A nanobody against the flagellar protein FlbD

An aspartate sits just after a proline in a loop of FlbD, placing a negative charge at the site this nanobody is modelled to cover. The rest of the site consists of strands and another loop, with a mix of hydrophobic and polar side chains. The target is a flagellar protein from Bacillota. All structures and binding effects described here come from computation, and none has been measured in an experiment.

Target sequence: MIELVGLNGKTFFLNADLIFKIEETPDTIITLVDDRNIIVRNKAVEIKKLIIEYRREILADSQNLDSINKER

Starting nanobody: EVQLVESGGGLVQPGGSLRLSCAASRFSIEENNTQWVRQAPGKGLEWVSEIAAYDGSTKYPDSVKGRFTISRDNAKNTLYLQMNSLRPEDTAVYYCAARVYYDDGNINWVRIYRGQGTLVTVSS

Co-folded model of the target and the binder:
């Protein structure tokens, strides 16, 4: 899950595996694999970074190389 | 049944000016982000201006900044584009577009609408 900020300033979590594309024209629009669209305050490069961090956490957990600090 | 109807396109000489209008129905132009986008012959869509919901802040790409001005009349639910210092490369079909959003929990879902377009030709 990645944490995003909607236009109203409220945060929500999105399953990053559902993202088809991200465009900044100039609003940041996330298109999901089912063709629905979400508008967010985040910049496209910020979302890219969040997806990378999410993938890194999954890989670390699956390889058992790093205990997830602060998970309690 | 959201509708967007553009008007005001035509032939102008380089350096000239033109004002486009877009009548919106079945949604509030004040409450949703609205845009002008254009498509030059054989090219993809390019956004050329946006006016934000509520506060009315505007954004422009460098290609038109200082020459184009987006505005709206909330009482008439109408979007405008004032185009000045027109150049031949501004020749395109101009579309009014809206990102009409709705809340479902904490998520701002959007539907994207676009009108039929109005042709602007800049030629001597």

Residues are numbered sequentially along each chain, not by an antibody scheme. In the starting design, the binder's Asn33, Gln35, Trp47, Glu50, Lys59 and Arg99 surround the target loop of Thr25, Pro26 and Asp27. Further along CDR3, Asn108 and Val110 pair their backbones with target Ile39 and Asn37. Each variant is made from the running best, initially the starting design, and compared with it.

Variant 1. V110T, in CDR3, is expected to hurt binding badly. Val110 rests against target Asn37 while their backbones hydrogen-bond, but with threonine the model finds no reliable binding arrangement. Threonine has nearly the shape of valine, with a hydroxyl in place of a methyl group, so the added polarity is the likely cost. Valine stays.

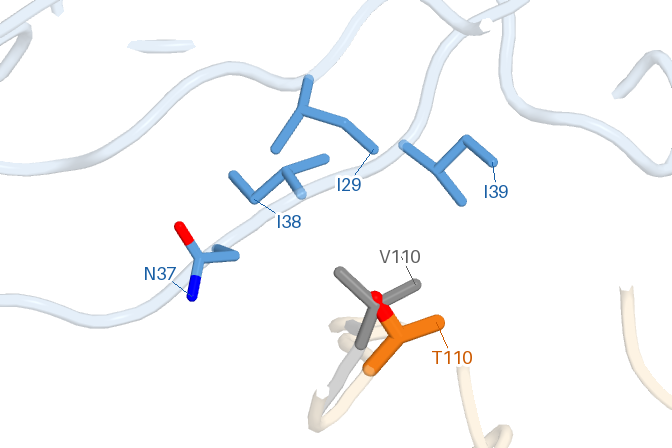
V110T is laid onto the earlier design's pose, with the old side chain in gray, the new one in orange, and target Ile29, Asn37, Ile38 and Ile39 in blue. The close-ups each come from a single predicted structure, whose polar contacts are dashed; a bond that most other predictions lack is treated as absent in the text.

Variant 2. With I112D, also in CDR3, predicted affinity is far lower. Ile112 only grazes target Asn37, yet the aspartate variant cannot be placed on the target with confidence. So light a contact does not explain so large a loss; perhaps the charge disturbs the shape of CDR3. The mutation is dropped.

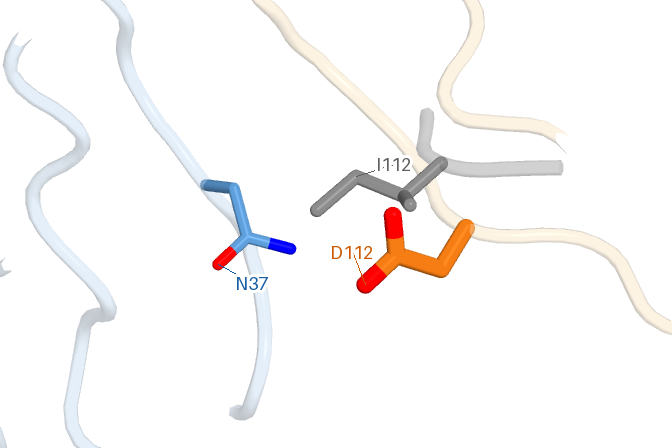
I112D is shown beside target Asn37.

Variant 3. V110H makes a much poorer predicted binder and is set aside. Where valine lies against target Asn37 and pairs with its backbone, histidine leaves the whole complex uncertain. A large polar ring and a small polar threonine fare alike, which suggests that this position suits a compact hydrophobic side chain.

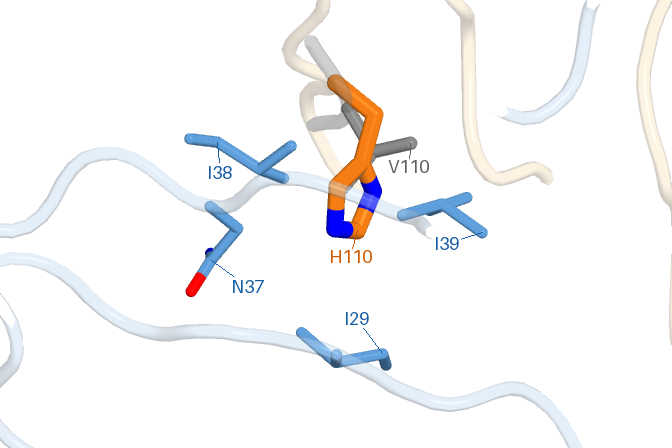
V110H appears among target Ile29, Asn37, Ile38 and Ile39.

Variant 4. After N33F, in CDR1, the nanobody is less likely to bind, by the model. Asn33 hydrogen-bonds to target Asp27, and the phenylalanine variant has no dependable pose. An amide can donate a hydrogen bond to a carboxylate, while a phenyl ring cannot, which may account for the loss. Asn33 is retained.

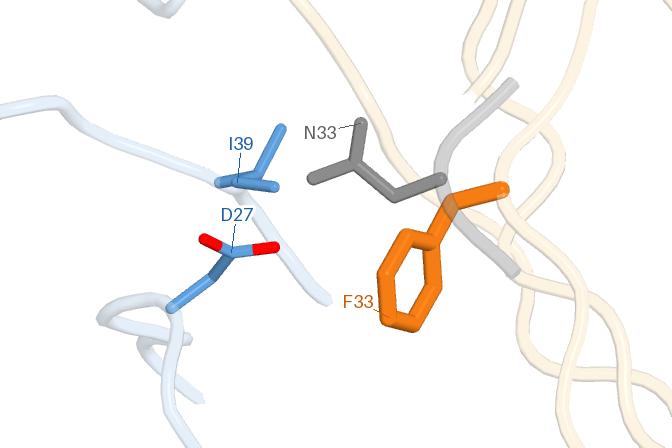
N33F is shown with target Asp27 and Ile39.

Variant 5. I107Q, in CDR3, is expected to help, and this variant becomes the running best. Ile107 lies against target Phe12 and Ile38, whereas glutamine makes no lasting contact here. The binder's Asn108 also loses its hydrogen bond to the backbone of target Asn8. These changes are all losses, so the contacts do not explain the gain.

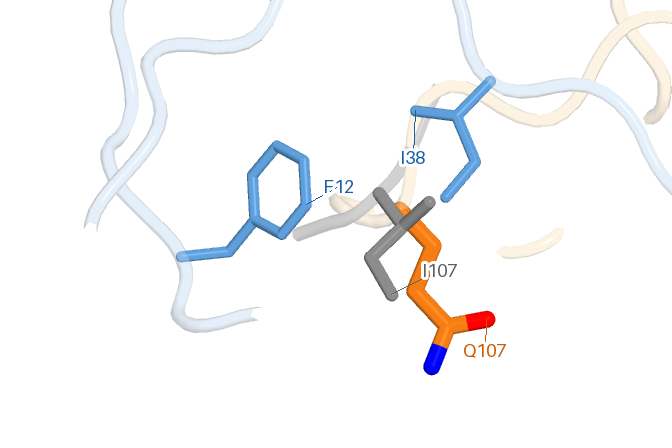
I107Q is drawn next to target Phe12 and Ile38.

Variant 6. The modelled interaction gets weaker with Q35M, in CDR1. Gln35 hydrogen-bonds to the backbone of target Thr25, while methionine merely brushes Thr25 and Pro26. Methionine has a similar reach but lacks the amide, so filling the space appears to be insufficient. Glutamine stays.

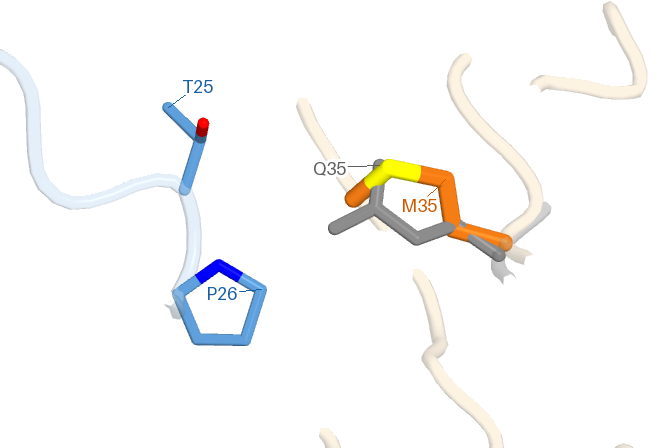
Q35M is shown with target Thr25 and Pro26.

Variant 7. N33L, N106D and N108Q together give a far poorer predicted binder, and none is kept. In the running best, Asn33 hydrogen-bonds to target Asp27, Asn106 skims target Asn8 and Lys10, and Asn108 bonds to the backbones of target Leu7 and Ile39. The variant has no trustworthy pose. Leucine cannot replace the bond to Asp27, but the loss cannot be assigned to any one mutation.

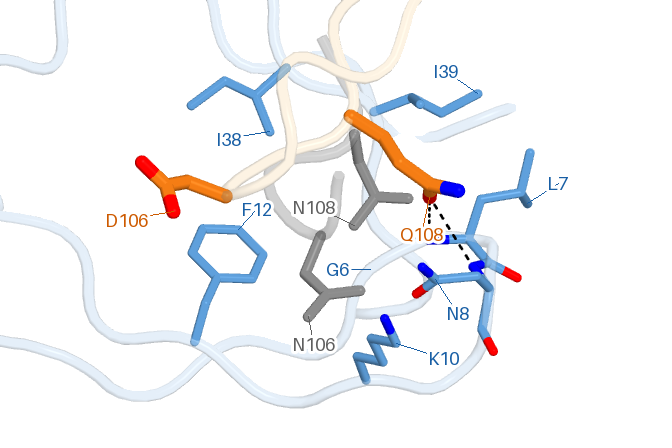
N108Q and N106D appear with target residues including Leu7, Asn8, Lys10 and Ile39.

Variant 8. Combining I29L, Q107I and N108Q leaves predicted affinity about the same, so the running best stands. Binder position 29, in CDR1, has no steady contact either way. Ile107 again meets target Phe12 and Ile38, and Gln108 keeps the bonds to target Leu7 and Ile39 while reaching the Asn8 backbone. The binder's Val110 gains contact with target Ile29. However, Asn33 loses its bond to target Asp27, and Glu50 and Lys59 come away from target Pro26. Gains along CDR3 may be offset by losses at the aspartate loop.

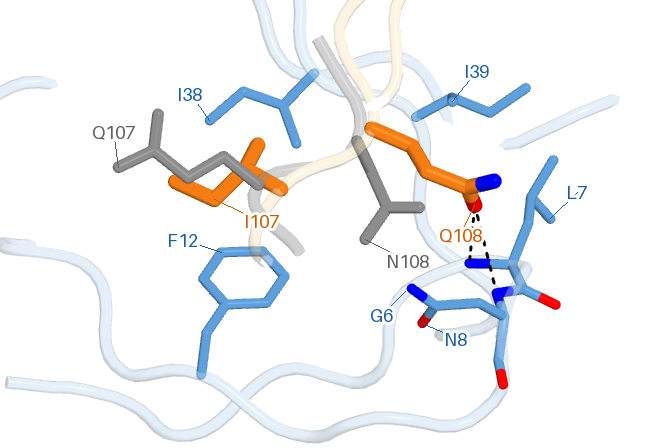
N108Q and Q107I are shown with target residues including Leu7, Asn8, Phe12 and Ile38.

Variant 9. With N106D, N108L and W109Y, all in CDR3, the nanobody is much less likely to bind, by the model. Trp109 normally spreads over target Leu32, Arg36, Asn37 and Ile38, beside the backbone pairing of Asn108 with target Ile39. The variant cannot be positioned reliably and is discarded. Tyrosine's smaller ring may cover that patch less well, though either accompanying mutation could also be responsible.

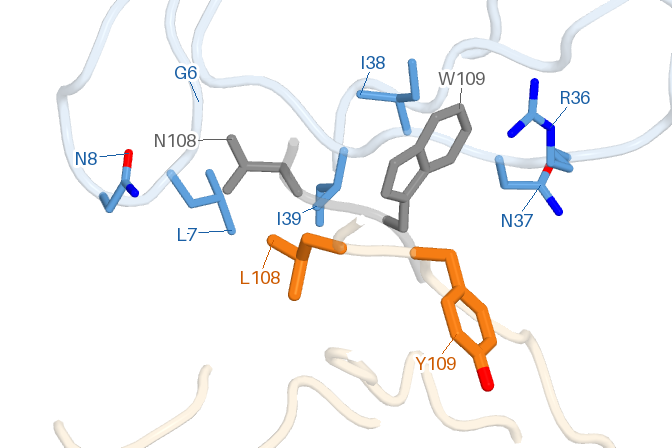
N108L and W109Y are laid onto the earlier design's pose, near target residues including Leu7, Arg36, Ile38 and Ile39.

Variant 10. The framework mutation E50H gives higher predicted affinity and is carried forward. Glu50 touches target Pro26 but holds its negative charge close to that of Asp27. Histidine keeps the proline contact, settles against Asp27 and hydrogen-bonds to it. Replacing repulsion with a bond probably explains the gain, which comes even though the binder's Asn108 loses its bond to the backbone of target Leu7.

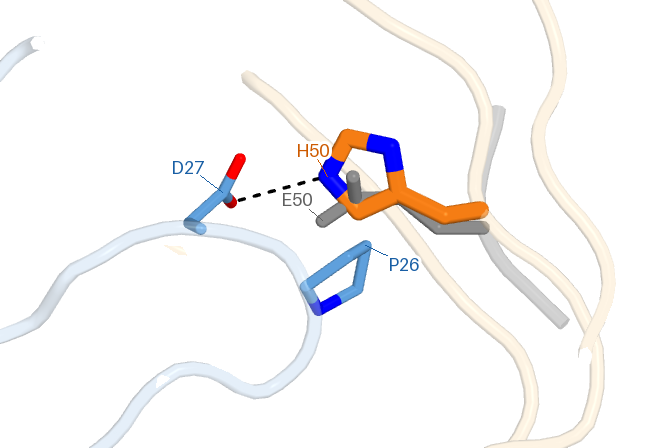
E50H is drawn beside target Pro26 and Asp27.

Variant 11. H50E, Y101P and I112D make the modelled interaction far weaker and are not kept. They replace the histidine bonded to target Asp27, the tyrosine lying on target Leu7 and Ile39, and the isoleucine now resting on target Asn37. No convincing complex emerges. Both Glu50 and Asp112 fare worse in single comparisons, so the proline's own effect is unknown.

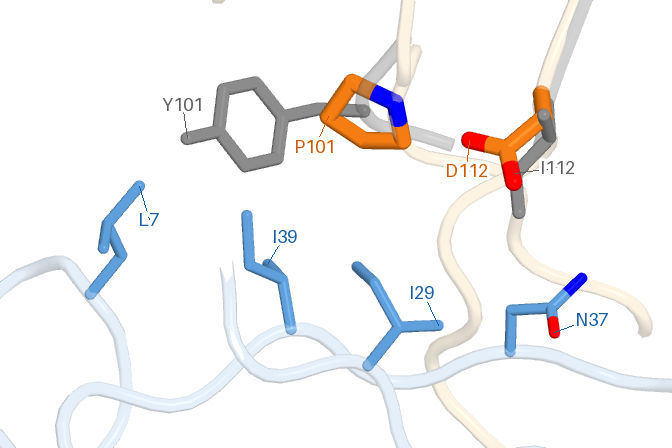
I112D and Y101P are overlaid on the earlier design's pose, with target Leu7, Ile29, Asn37 and Ile39.

Variant 12. The combination of Q35N, N106Y and I112M is expected to hurt severely. Beforehand, Gln35 bonds to the backbone of target Thr25, Asn106 lightly touches target Asn8, and Ile112 meets target Asn37. Afterwards, the pose is too uncertain to read. Asparagine may be too short to reach Thr25, but this variant does not isolate that effect. The running best is unchanged.

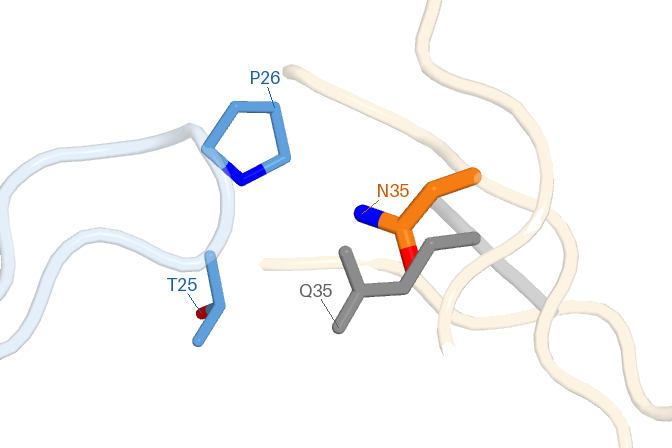
Q35N appears with target Thr25 and Pro26.

Variant 13. N108V yields a poorer predicted binder and does not replace the running best. Valine preserves the backbone pairing with target Ile39 and trades contact with Phe12 for Leu7, Asn8 and Ile39. The binder's Asp103 also gains a hydrogen bond to target Asn8. Across the interface, though, Asn33 and His50 both lose their bonds to target Asp27, which may outweigh the local gains.

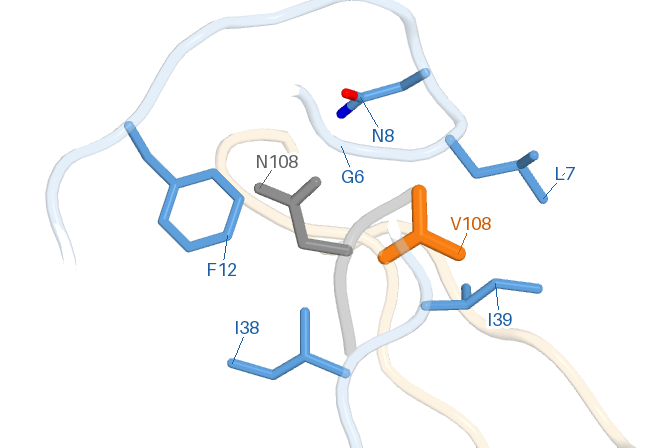
N108V is shown among target residues including Leu7, Asn8, Phe12 and Ile39.

Variant 14. With Y101F, D104E and N108V together, the modelled interaction gets stronger, and all three enter the running best. Phe101 covers target Leu7 and Ile39 as tyrosine does, and position 104 still has no steady partner. Val108 keeps the Ile39 backbone pairing and touches target Ile38 as well as Phe12, while Trp109 loses contact with target Asn37. This time the bonds to target Asp27 survive. Since N108V alone fares worse, its effect seems to depend on one or both of its companions.

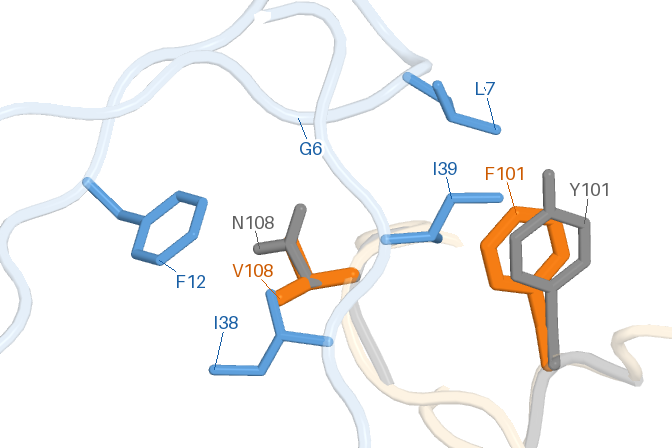
N108V and Y101F are drawn with target Gly6, Leu7, Phe12, Ile38 and Ile39.

Variant 15. Predicted affinity is much lower after R99N, in CDR3. Arg99 forms a salt bridge with target Asp27, hydrogen-bonds to the side chain and backbone of Thr25, and leans on target Ile29. Asparagine manages only a hydrogen bond to Asp27. Elsewhere, Asn106 loses its bond to target Asn8, and Val108 leaves target Phe12. Arginine's length and positive charge probably both matter, and it stays.

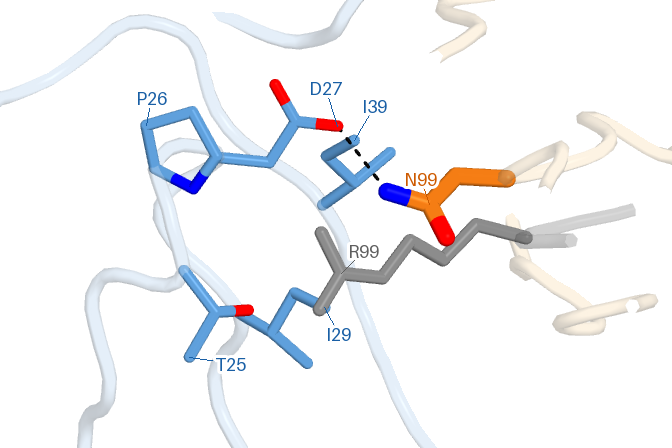
R99N appears with target Thr25, Pro26, Asp27, Ile29 and Ile39.

Variant 16. Q35Y leaves the nanobody far less likely to bind, by the model, and is dropped. The glutamine bonded to the backbone of target Thr25 gives way to a bulky ring, and no reliable pose results. Like methionine, tyrosine lacks the amide, and it may also crowd the target loop.

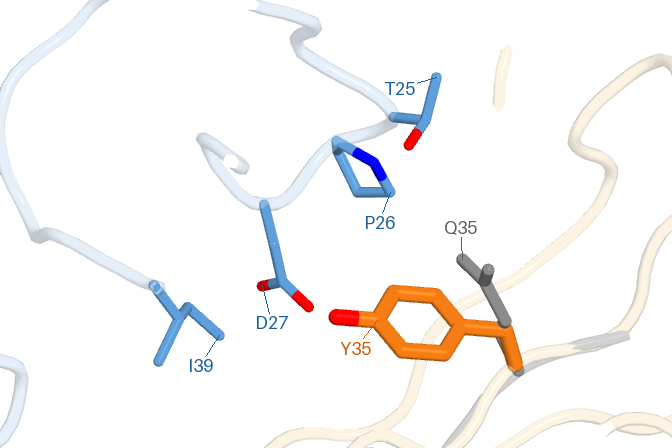
Q35Y is laid onto the earlier design's pose, beside target Thr25, Pro26, Asp27 and Ile39.

Variant 17. N106G produces a better predicted binder, which becomes the running best. Position 106 keeps its backbone hydrogen bond to target Asn8. Neighbouring Gln107 now bonds to the backbone of target Lys10 and rests on Phe12, and Arg99 gains packing against target Thr25. In exchange, Phe101 loses contact with target Ile39, and Val108 with target Phe12 and Ile38. Glycine allows backbone angles that other residues resist, so it may let CDR3 settle more comfortably.

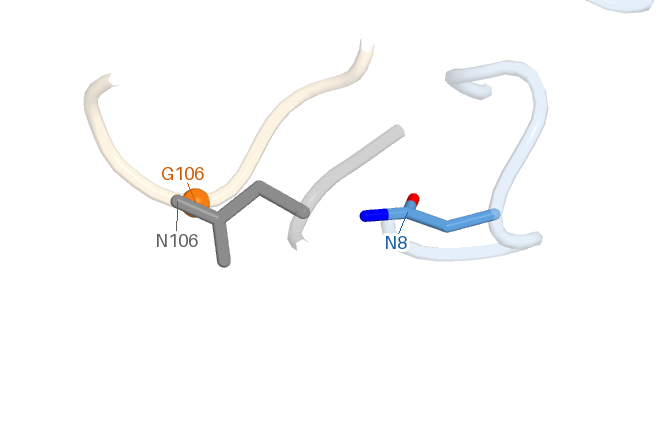
N106G is shown next to target Asn8.

Variant 18. N33G is expected to hurt greatly and is not kept. Glycine gives up the hydrogen bond to target Asp27 and finds no other lasting contact. The binder's His50 also loses its hold on Pro26 and Asp27, and added CDR3 contacts with target Ile39 and Asn37 do not compensate. Asn33 may therefore help seat the target loop against other binder residues.

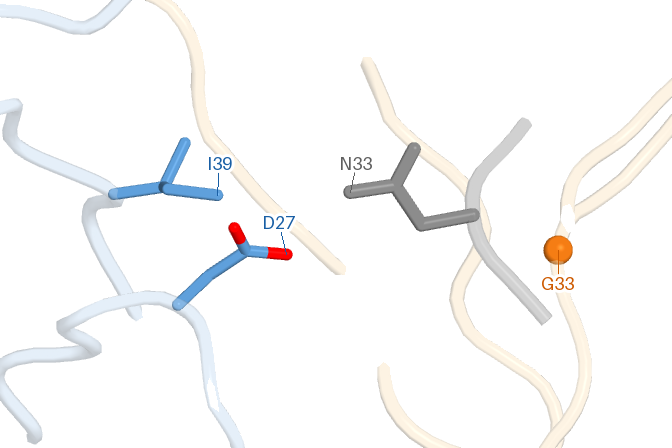
N33G is drawn with target Asp27 and Ile39.

The best design overall is variant 17, which carries E50H, Y101F, D104E, N106G, I107Q and N108V. It is a far better predicted binder than the start, and its interface is modelled with confidence.

Final nanobody: EVQLVESGGGLVQPGGSLRLSCAASRFSIEENNTQWVRQAPGKGLEWVSHIAAYDGSTKYPDSVKGRFTISRDNAKNTLYLQMNSLRPEDTAVYYCAARVFYDEGGQVWVRIYRGQGTLVTVSS

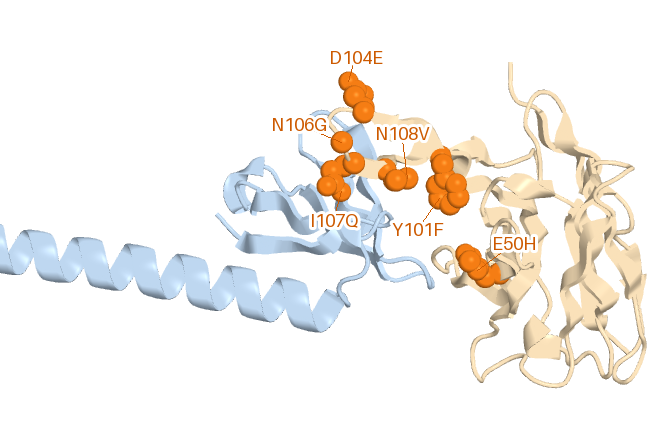
The whole final complex shows the target in pale blue and the binder in pale orange, with the side chains that differ from the start as orange spheres.

At the target loop from Thr25 to Asp27, the predictions favor hydrogen-bond donors and a complementary charge. The binder's Arg99 supplies the salt bridge, Asn33 and His50 bond to the aspartate, and Gln35 reaches the Thr25 backbone. Framework Trp47 and Lys59 lie against the proline.

Along the target strand from Arg36 to Ile39, they favor backbone pairing supported by hydrophobic side chains: a compact valine at binder position 110, with Trp109 and Ile112 nearby. Val108 continues the pairing, though it is favored only in the variant that also brings Phe101 and Glu104. In the final model, Phe101 rests on target Leu7 and Glu104 forms a salt bridge with target Arg36, but neither is tested alone. Glycine is preferred over asparagine at 106, and glutamine over isoleucine at 107.

The predictions argue against negative charge at binder positions 50 and 112, polar side chains at 110, shortening Arg99, and removing the amides at 33 and 35. New CDR3 contacts bring no predicted gain in the variants that give up hydrogen bonds to target Asp27.